# Side-chain changes in a minibinder against an Imm26 family immunity protein

The starting design was a 92-residue minibinder modelled against an Imm26 family immunity protein from Sphingobacteriaceae.

Target sequence: MLKQKEAPGAFFKVKIDECSHTYGRIIANNVYAFYDFKTDKDESDLSLIEQSKIIFKILVNHRPIKSGAWKIVGISELSNELKKTVPFFIQEIGNLSVCWIDRNGTRERAEFQECNGLERLAVWDQIHVEKRISDYYHGVQNKYSQGLELKIPTDMG

Starting binder: QRRLSDSALNELLRNRRVARALRRVREQEPTVQVDALSADGRTRYELDIERLDPDEDDSPLVAHVKAYRIDDPDDVTSIDVLLSPGQPFDPD

Predicted complex (target, then binder):
């Protein structure tokens, strides 16, 4: 099995089904972006992929890249927008009003409302990411991302 | 502060107490709390493990991991880990 060089800006191929695939991108350590780009052919022009929207950015373990399950197909320099640190939220177990925002491994206390629109600080595995991608292309709500949404505190005092 | 590495998380998930807790949640318990030590004994982990969707038997699990330095308990890190419902009980 060939070792793949993991570097920011690398594009990788992710299978959707037997006949189609999409692409993701390494943007930082453990941080991966996934494009809204479905095709049945190998795309050699990375700029066409990069023109697509990013549907989500999440933490993923390194295994699918290291194993070659997600084949790297090319690399280009990240835009200034993609070089920005991706924030992730944390909620305290047993006290949902106690929140933090993680930026590149450093967390700071945050108000509950500051967590709106962010992904949870959670490491995804290959199979869960692939299911989230498949759900997106079939127009189905992904139950993993739904379960990881910001939880509303209750006044339980 | 720092995120827990992939290697630290993999080591933790292979811990026998953690593996047993994962089985308990998969089988019927809504949540399980477990403590574990790192192999070098310098880091204490506190885990809360639950079903991501409590209404589904085959729901993925989420482990809410806190890590504390034994000699500096104010140095706390945390992260969630999403685990497959079909993940085998033997981590090998």
């Amino acid at each position: 099995m060939l070792k793949q060089k993991e570097a920011p800006g690398a594009f990788f191929k992710v299978k959707i089904d037997e006949c189609s695939h999409t692409y993701g991108r390494i943007i930082a350590n453990n941080v991966y972006a996934f494009y809204d780009f479905k095709t049945d052919k190998d795309e050699s022009d990375l700029s066409l992929i990069e023109q697509s929207k990013i549907i989500f950015k999440i933490l993923v373990n390194h295994r699918p890249i290291k194993s070659g399950a997600w084949k790297i197909v090319g690399i280009s320099e990240l835009s200034n927008e993609l070089k920005k640190t991706v924030p992730f939220f944390i909620q305290e177990i047993g006290n949902l009003s106690v929140c933090w925002i993680d930026r590149n491994g450093t967390r700071e206390r945050a108000e509950f409302q500051e967590c709106n629109g962010l992904e949870r600080l959670a490491v995804w595995d290959q199979i869960h990411v692939e299911k989230r991608i498949s759900d997106y292309y079939h127009g189905v709500q992904n139950k993993y991302s739904q379960g990881l949404e910001l939880k509303i505190p209750t006044d339980m005092g | 502060q720092r995120r827990l590495s992939d290697s630290a998380l993999n080591e933790l998930l292979r811990n026998r107490r953690v593996a047993r807790a994962l089985r308990r949640v998969r089988e019927q318990e809504p949540t399980v709390q477990v403590d574990a030590l790192s192999a070098d004994g310098r880091t204490r982990y506190e885990l809360d493990i639950e079903r991501l969707d409590p209404d589904e038997d085959d729901s993925p699990l989420v482990a809410h991991v806190k890590a504390y330095r034994i000699d500096d308990p104010d140095d706390v890190t945390s992260i969630d880990v999403l685990l497959s419902p079909g993940q085998p009980f033997d981590p090998d």

The binder's fourth strand paired with the target's backbone at L121 and V123. Its N-terminal loop and first helix lay against target D102, N104, N30 and H62, while another loop reached target K143 and Y144. All structures and binding effects here are computed, and none was measured. Every change was made to the binder's working design, the best so far.

## The fourth strand and N-terminus

The first variant changed S to E at position 78 and D to N at position 90. Binder S78 had hydrogen-bonded to target R107, while D90 had no steady partner. Engagement was predicted to be impaired. E78 sat near target E92, which lost its salt bridge to binder K66, suggesting charge repulsion.

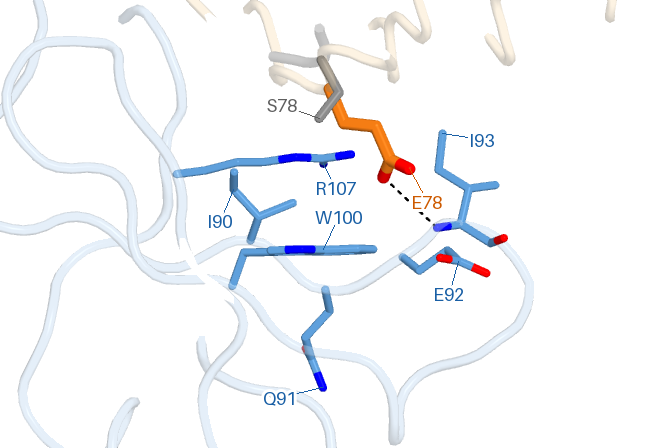
S to E at position 78 near target E92 and R107, with the old side chain gray, the new one orange and target residues blue. In every panel, a dashed line is a polar contact in that particular model; some don't hold up in repeat predictions, and the text doesn't count them.

Next came D to E at position 6 and I to F at position 79. Binder D6 had hydrogen-bonded to target N30 and the H62 backbone, and I79 had rested against target L121 and V123. There was reason to expect much weaker binding. No reliable pose emerged, so neither larger side chain could be singled out.

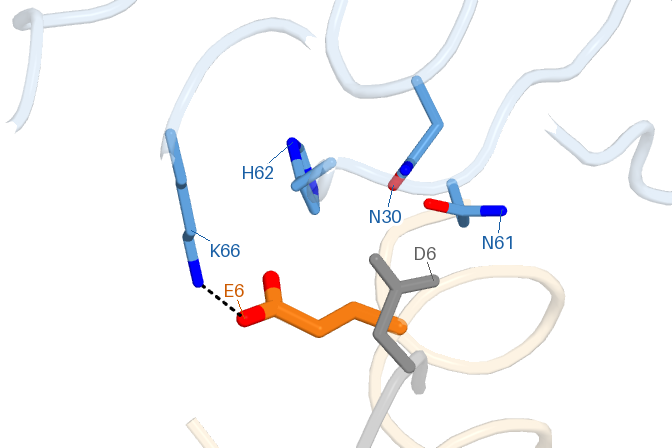
D to E at position 6, with target N30, N61 and H62.

R to N at position 3 was paired with L to V at position 83. Binder R3 had formed a salt bridge with target D102, while L83 grazed target H128. The variant's predicted binding underperformed the working design. V83 kept its marginal contact, but N3 only brushed target L121, making the lost bridge the likelier cause.

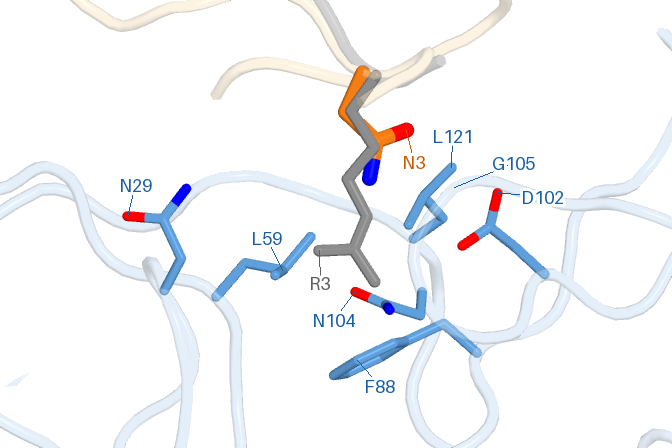
R to N at position 3, with target D102, N104 and L121.

## The C-terminal loop and N-terminus

Another variant changed S to E at position 84 and Q to R at position 87. Binder S84 had skimmed target I127 and H128, and Q87 had no lasting contact. Modelled engagement was enhanced, and this became the working design. E84 hydrogen-bonded to target H128, R87 formed a salt bridge with target D125, and both lay against I127. Binder F89 also settled onto target N61 and V123. The longer side chains apparently anchored the loop, despite the like charge of nearby target R63.

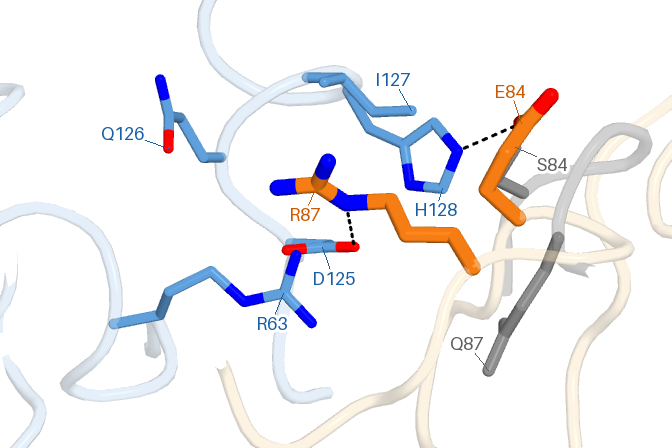
S to E at position 84 and Q to R at position 87, with target D125, I127 and H128.

Q to F at position 1 came with R to F at position 87. Binder Q1 had grazed target N104, while R87 bridged to target D125. Much weaker binding was expected. F1 made little contact, F87 found no steady partner, and binder E84 lost its hydrogen bond. Removing the charge may have loosened the whole loop.

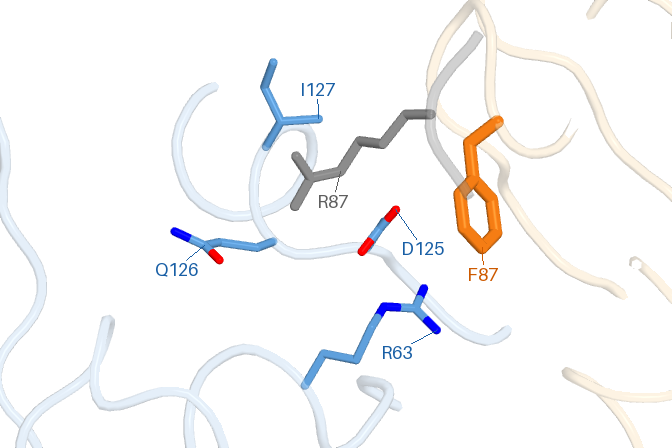
R to F at position 87, with target R63, D125 and I127.

R to I at position 3 and D to W at position 6 replaced the binder's links to target D102, N30 and H62. Predicted binding fell far below the working design's. I3 touched only target L59, while W6 spread over target N30, V60, N61 and V123. This nonpolar contact seemingly could not repay the lost polar bonds.

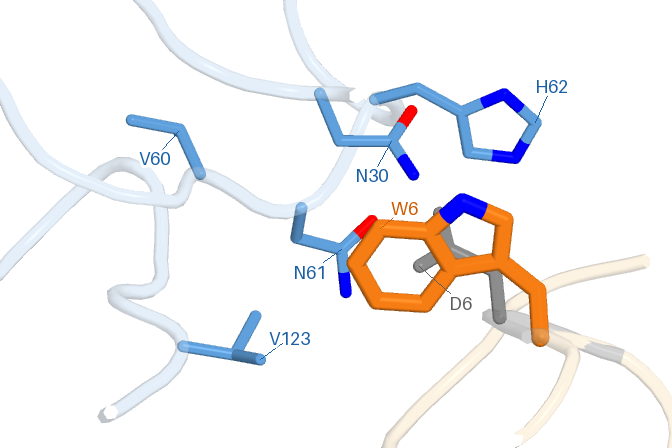
D to W at position 6, with target N30, V60, N61 and V123.

## Across the binding face

R to K at position 3 was combined with P to W at position 60. Binder R3 had contacted target L59, D102 and N104, and P60 had lain against target H128 and Y144. Engagement was predicted to be severely impaired. Without a trustworthy pose, the cause remained open.

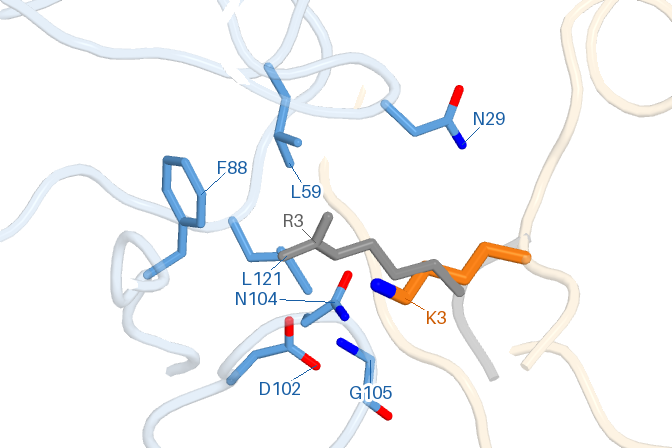
R to K at position 3, with target L59, D102 and N104.

D to M at position 48 accompanied S to I at position 78. Binder D48 had brushed target I93, while S78 bonded to target R107. The model gave reason to expect far weaker binding. I78 met target I90, M48 found no stable contact, and the binder shifted. The move cost binder R3 its salt bridge and D6 its bond to target N30, probably outweighing the new contacts.

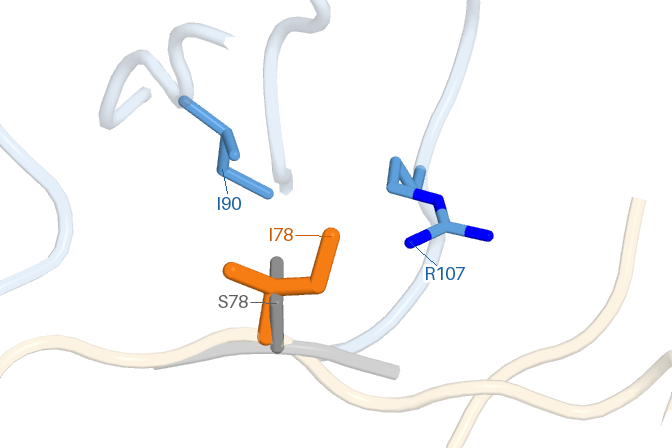
S to I at position 78, with target I90 and R107.

R to K at position 3 returned, with E to K at position 84. The old residues had engaged target D102 and H128, respectively. Computed binding lagged far behind the working design. K3 held no steady contact, suggesting that charge alone could not replace arginine's broad, multiply hydrogen-bonding tip. K84 bridged to target D125, apparently displacing binder R87.

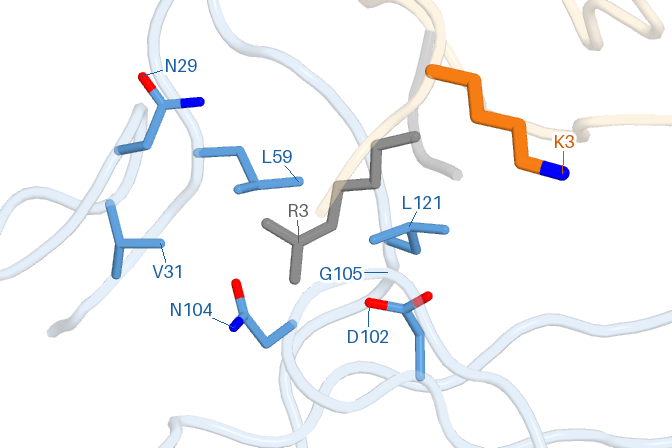
R to K at position 3, with target L59, D102 and G105.

L to D at position 52 was tried with L to Y at position 82. Binder L52 had covered target Y144, G147 and L148, and L82 had nestled against target W124 and H128. Predicted engagement was greatly impaired, with no dependable pose. A charge on a largely nonpolar patch, or a crowding ring, could have been responsible.

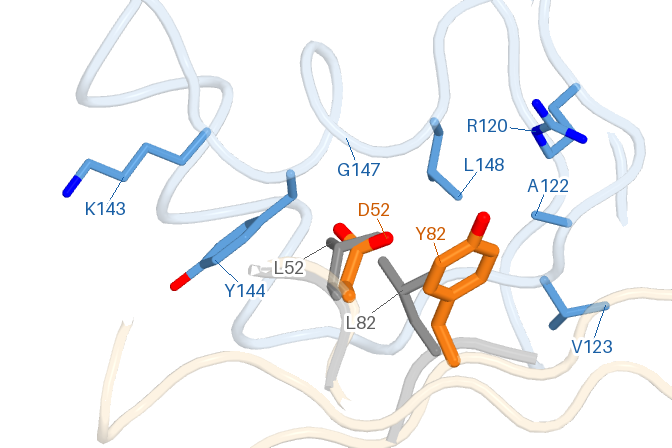
L to D at position 52 and L to Y at position 82, laid onto the earlier pose near target V123, Y144 and L148.

## The first helix and central strands

D to M at position 6 came with D to A at position 80. Binder D6 had bonded to target N30 and H62, while D80 paired through its backbone with target L121 and V123. Stronger binding was expected, and both changes joined the working design. M6 lay against target N30, H62 and V123, and A80 kept the strand pairing. Binder E50 gained a salt bridge to target K151, though S78 lost its bond to target R107. Flexible nonpolar packing and less charge beside the paired strands may both have helped.

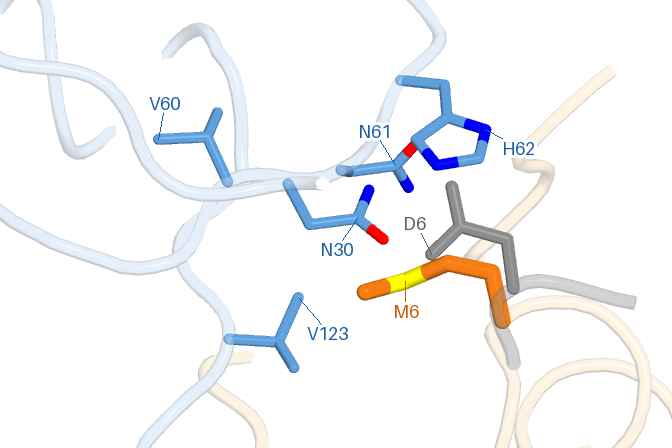
D to M at position 6, with target N30, H62 and V123.

P to I at position 60 was paired with I to S at position 79. Binder P60 had touched target Y144, and I79 had covered target L121 and V123. The variant was predicted to underperform the working design badly. I60 kept its contact, but S79 scarcely reached its partners and binder L82 lost its backbone bond to target V123. Serine was probably too small and polar to support the pairing.

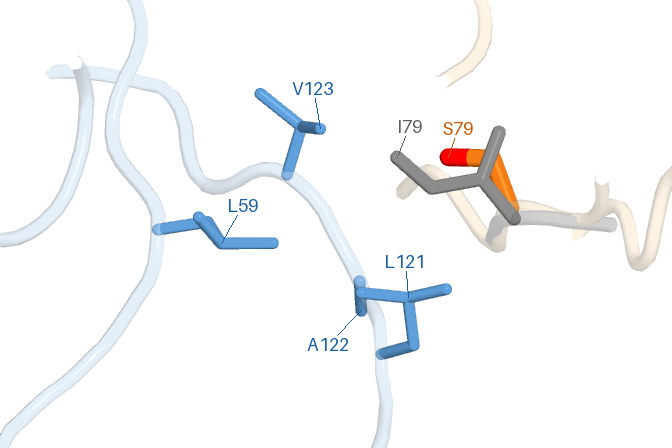
I to S at position 79, with target L121 and V123.

R to Y at position 2 accompanied M to F at position 6. Binder R2 had grazed target G105, while M6 contacted target N30, H62 and V123. Modelled engagement was impaired. Y2 gained a backbone hydrogen bond to target R107, but F6 missed target H62 and binder R3 lost its salt bridge. Either ring might have unsettled the N-terminus.

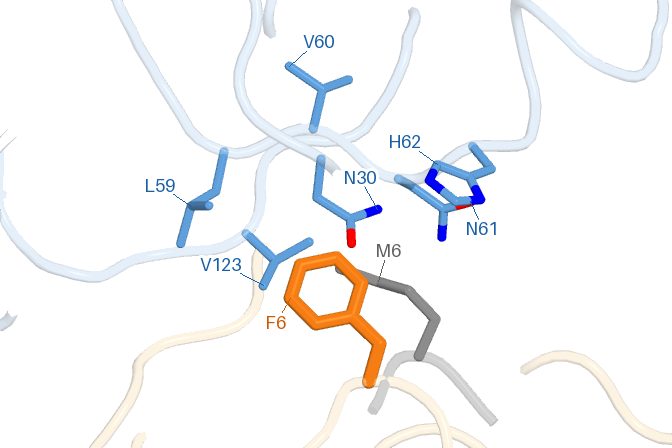
M to F at position 6, with target N30, H62 and V123.

## Around the fourth strand

D to E at position 53 came with F to D at position 89. Binder D53 had no regular partner, whereas F89 rested on target N61 and V123. There was reason to expect much weaker binding. E53 just reached target K151, D89 made no steady contact, and the pose moved, plausibly because an aromatic anchor was gone.

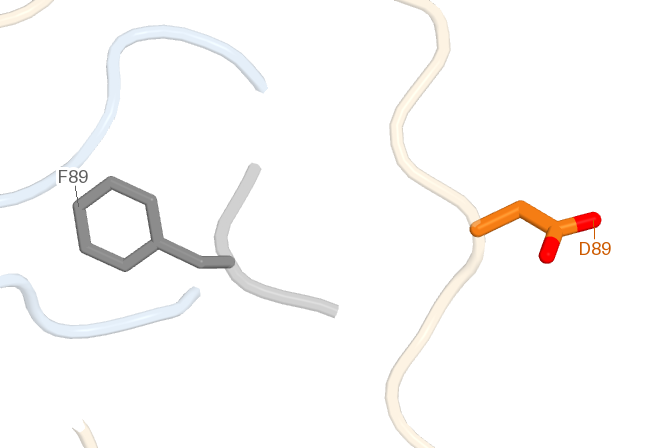
F to D at position 89, with the old binder laid onto the new pose and no target residue close enough to draw.

K to R at position 66 was combined with D to N at position 90. Binder K66 had bridged to target E92, and the backbone of D90 had bonded to target R63. Predicted binding paralleled the working design, which was kept. R66 had no steady partner and N90 only skimmed target N61 and R63. Those bonds may have been dispensable, or offset by new contacts such as binder D48 against target I93.

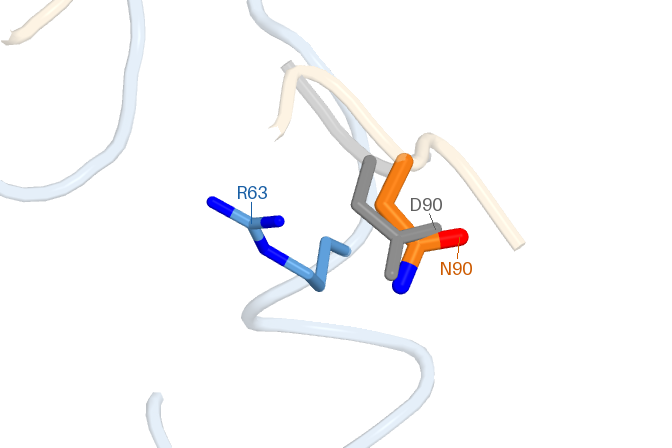
D to N at position 90, with target R63.

R to Q at position 3 was paired with L to F at position 82. Binder R3 had bridged to target D102, while L82 bonded to the target's V123 backbone and touched W124, H128 and L148. Engagement was predicted to be sharply impaired. Q3 made no lasting contact, and binder M6 lost its packing. F82 added target Y144 but lost the backbone bond, so both ends of the interface may have suffered.

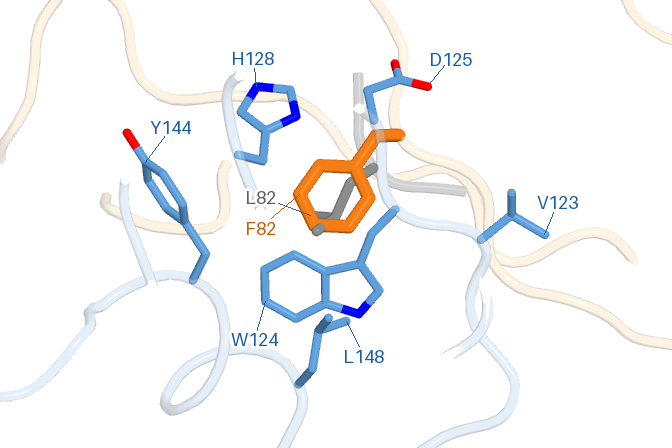
L to F at position 82, with target V123, W124, H128 and Y144.

## What the target favors

The best design, predicted to bind better than the start through a confidently modelled interface, carried M6, A80, E84 and R87: QRRLSMSALNELLRNRRVARALRRVREQEPTVQVDALSADGRTRYELDIERLDPDEDDSPLVAHVKAYRIDDPDDVTSIAVLLEPGRPFDPD

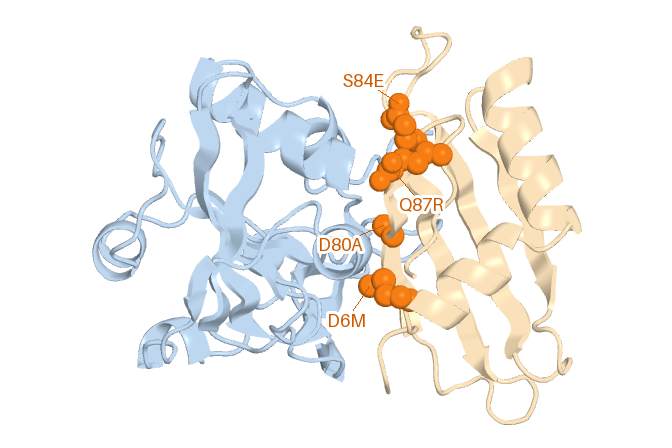
The whole final complex, with the target pale blue, the binder pale orange and the changed side chains as orange spheres.

Because changes came in pairs, individual preferences remain inferences. The predictions favor a binder strand paired with target L121 and V123, with alanine sufficient at position 80 and aliphatic side chains at 79 and 82. Around it, they favor flexible methionine at binder position 6, an aromatic ring at 89 beside target V123, and leucine at 52 against target Y144.

At the edges, they favor binder R3 facing target D102, R87 facing target D125, and E84 beside target H128. They disfavor replacing R3, even with lysine, adding an acid near target E92, setting a second positive charge in competition for target D125, and introducing bulky rings at binder positions 6, 79 or 82.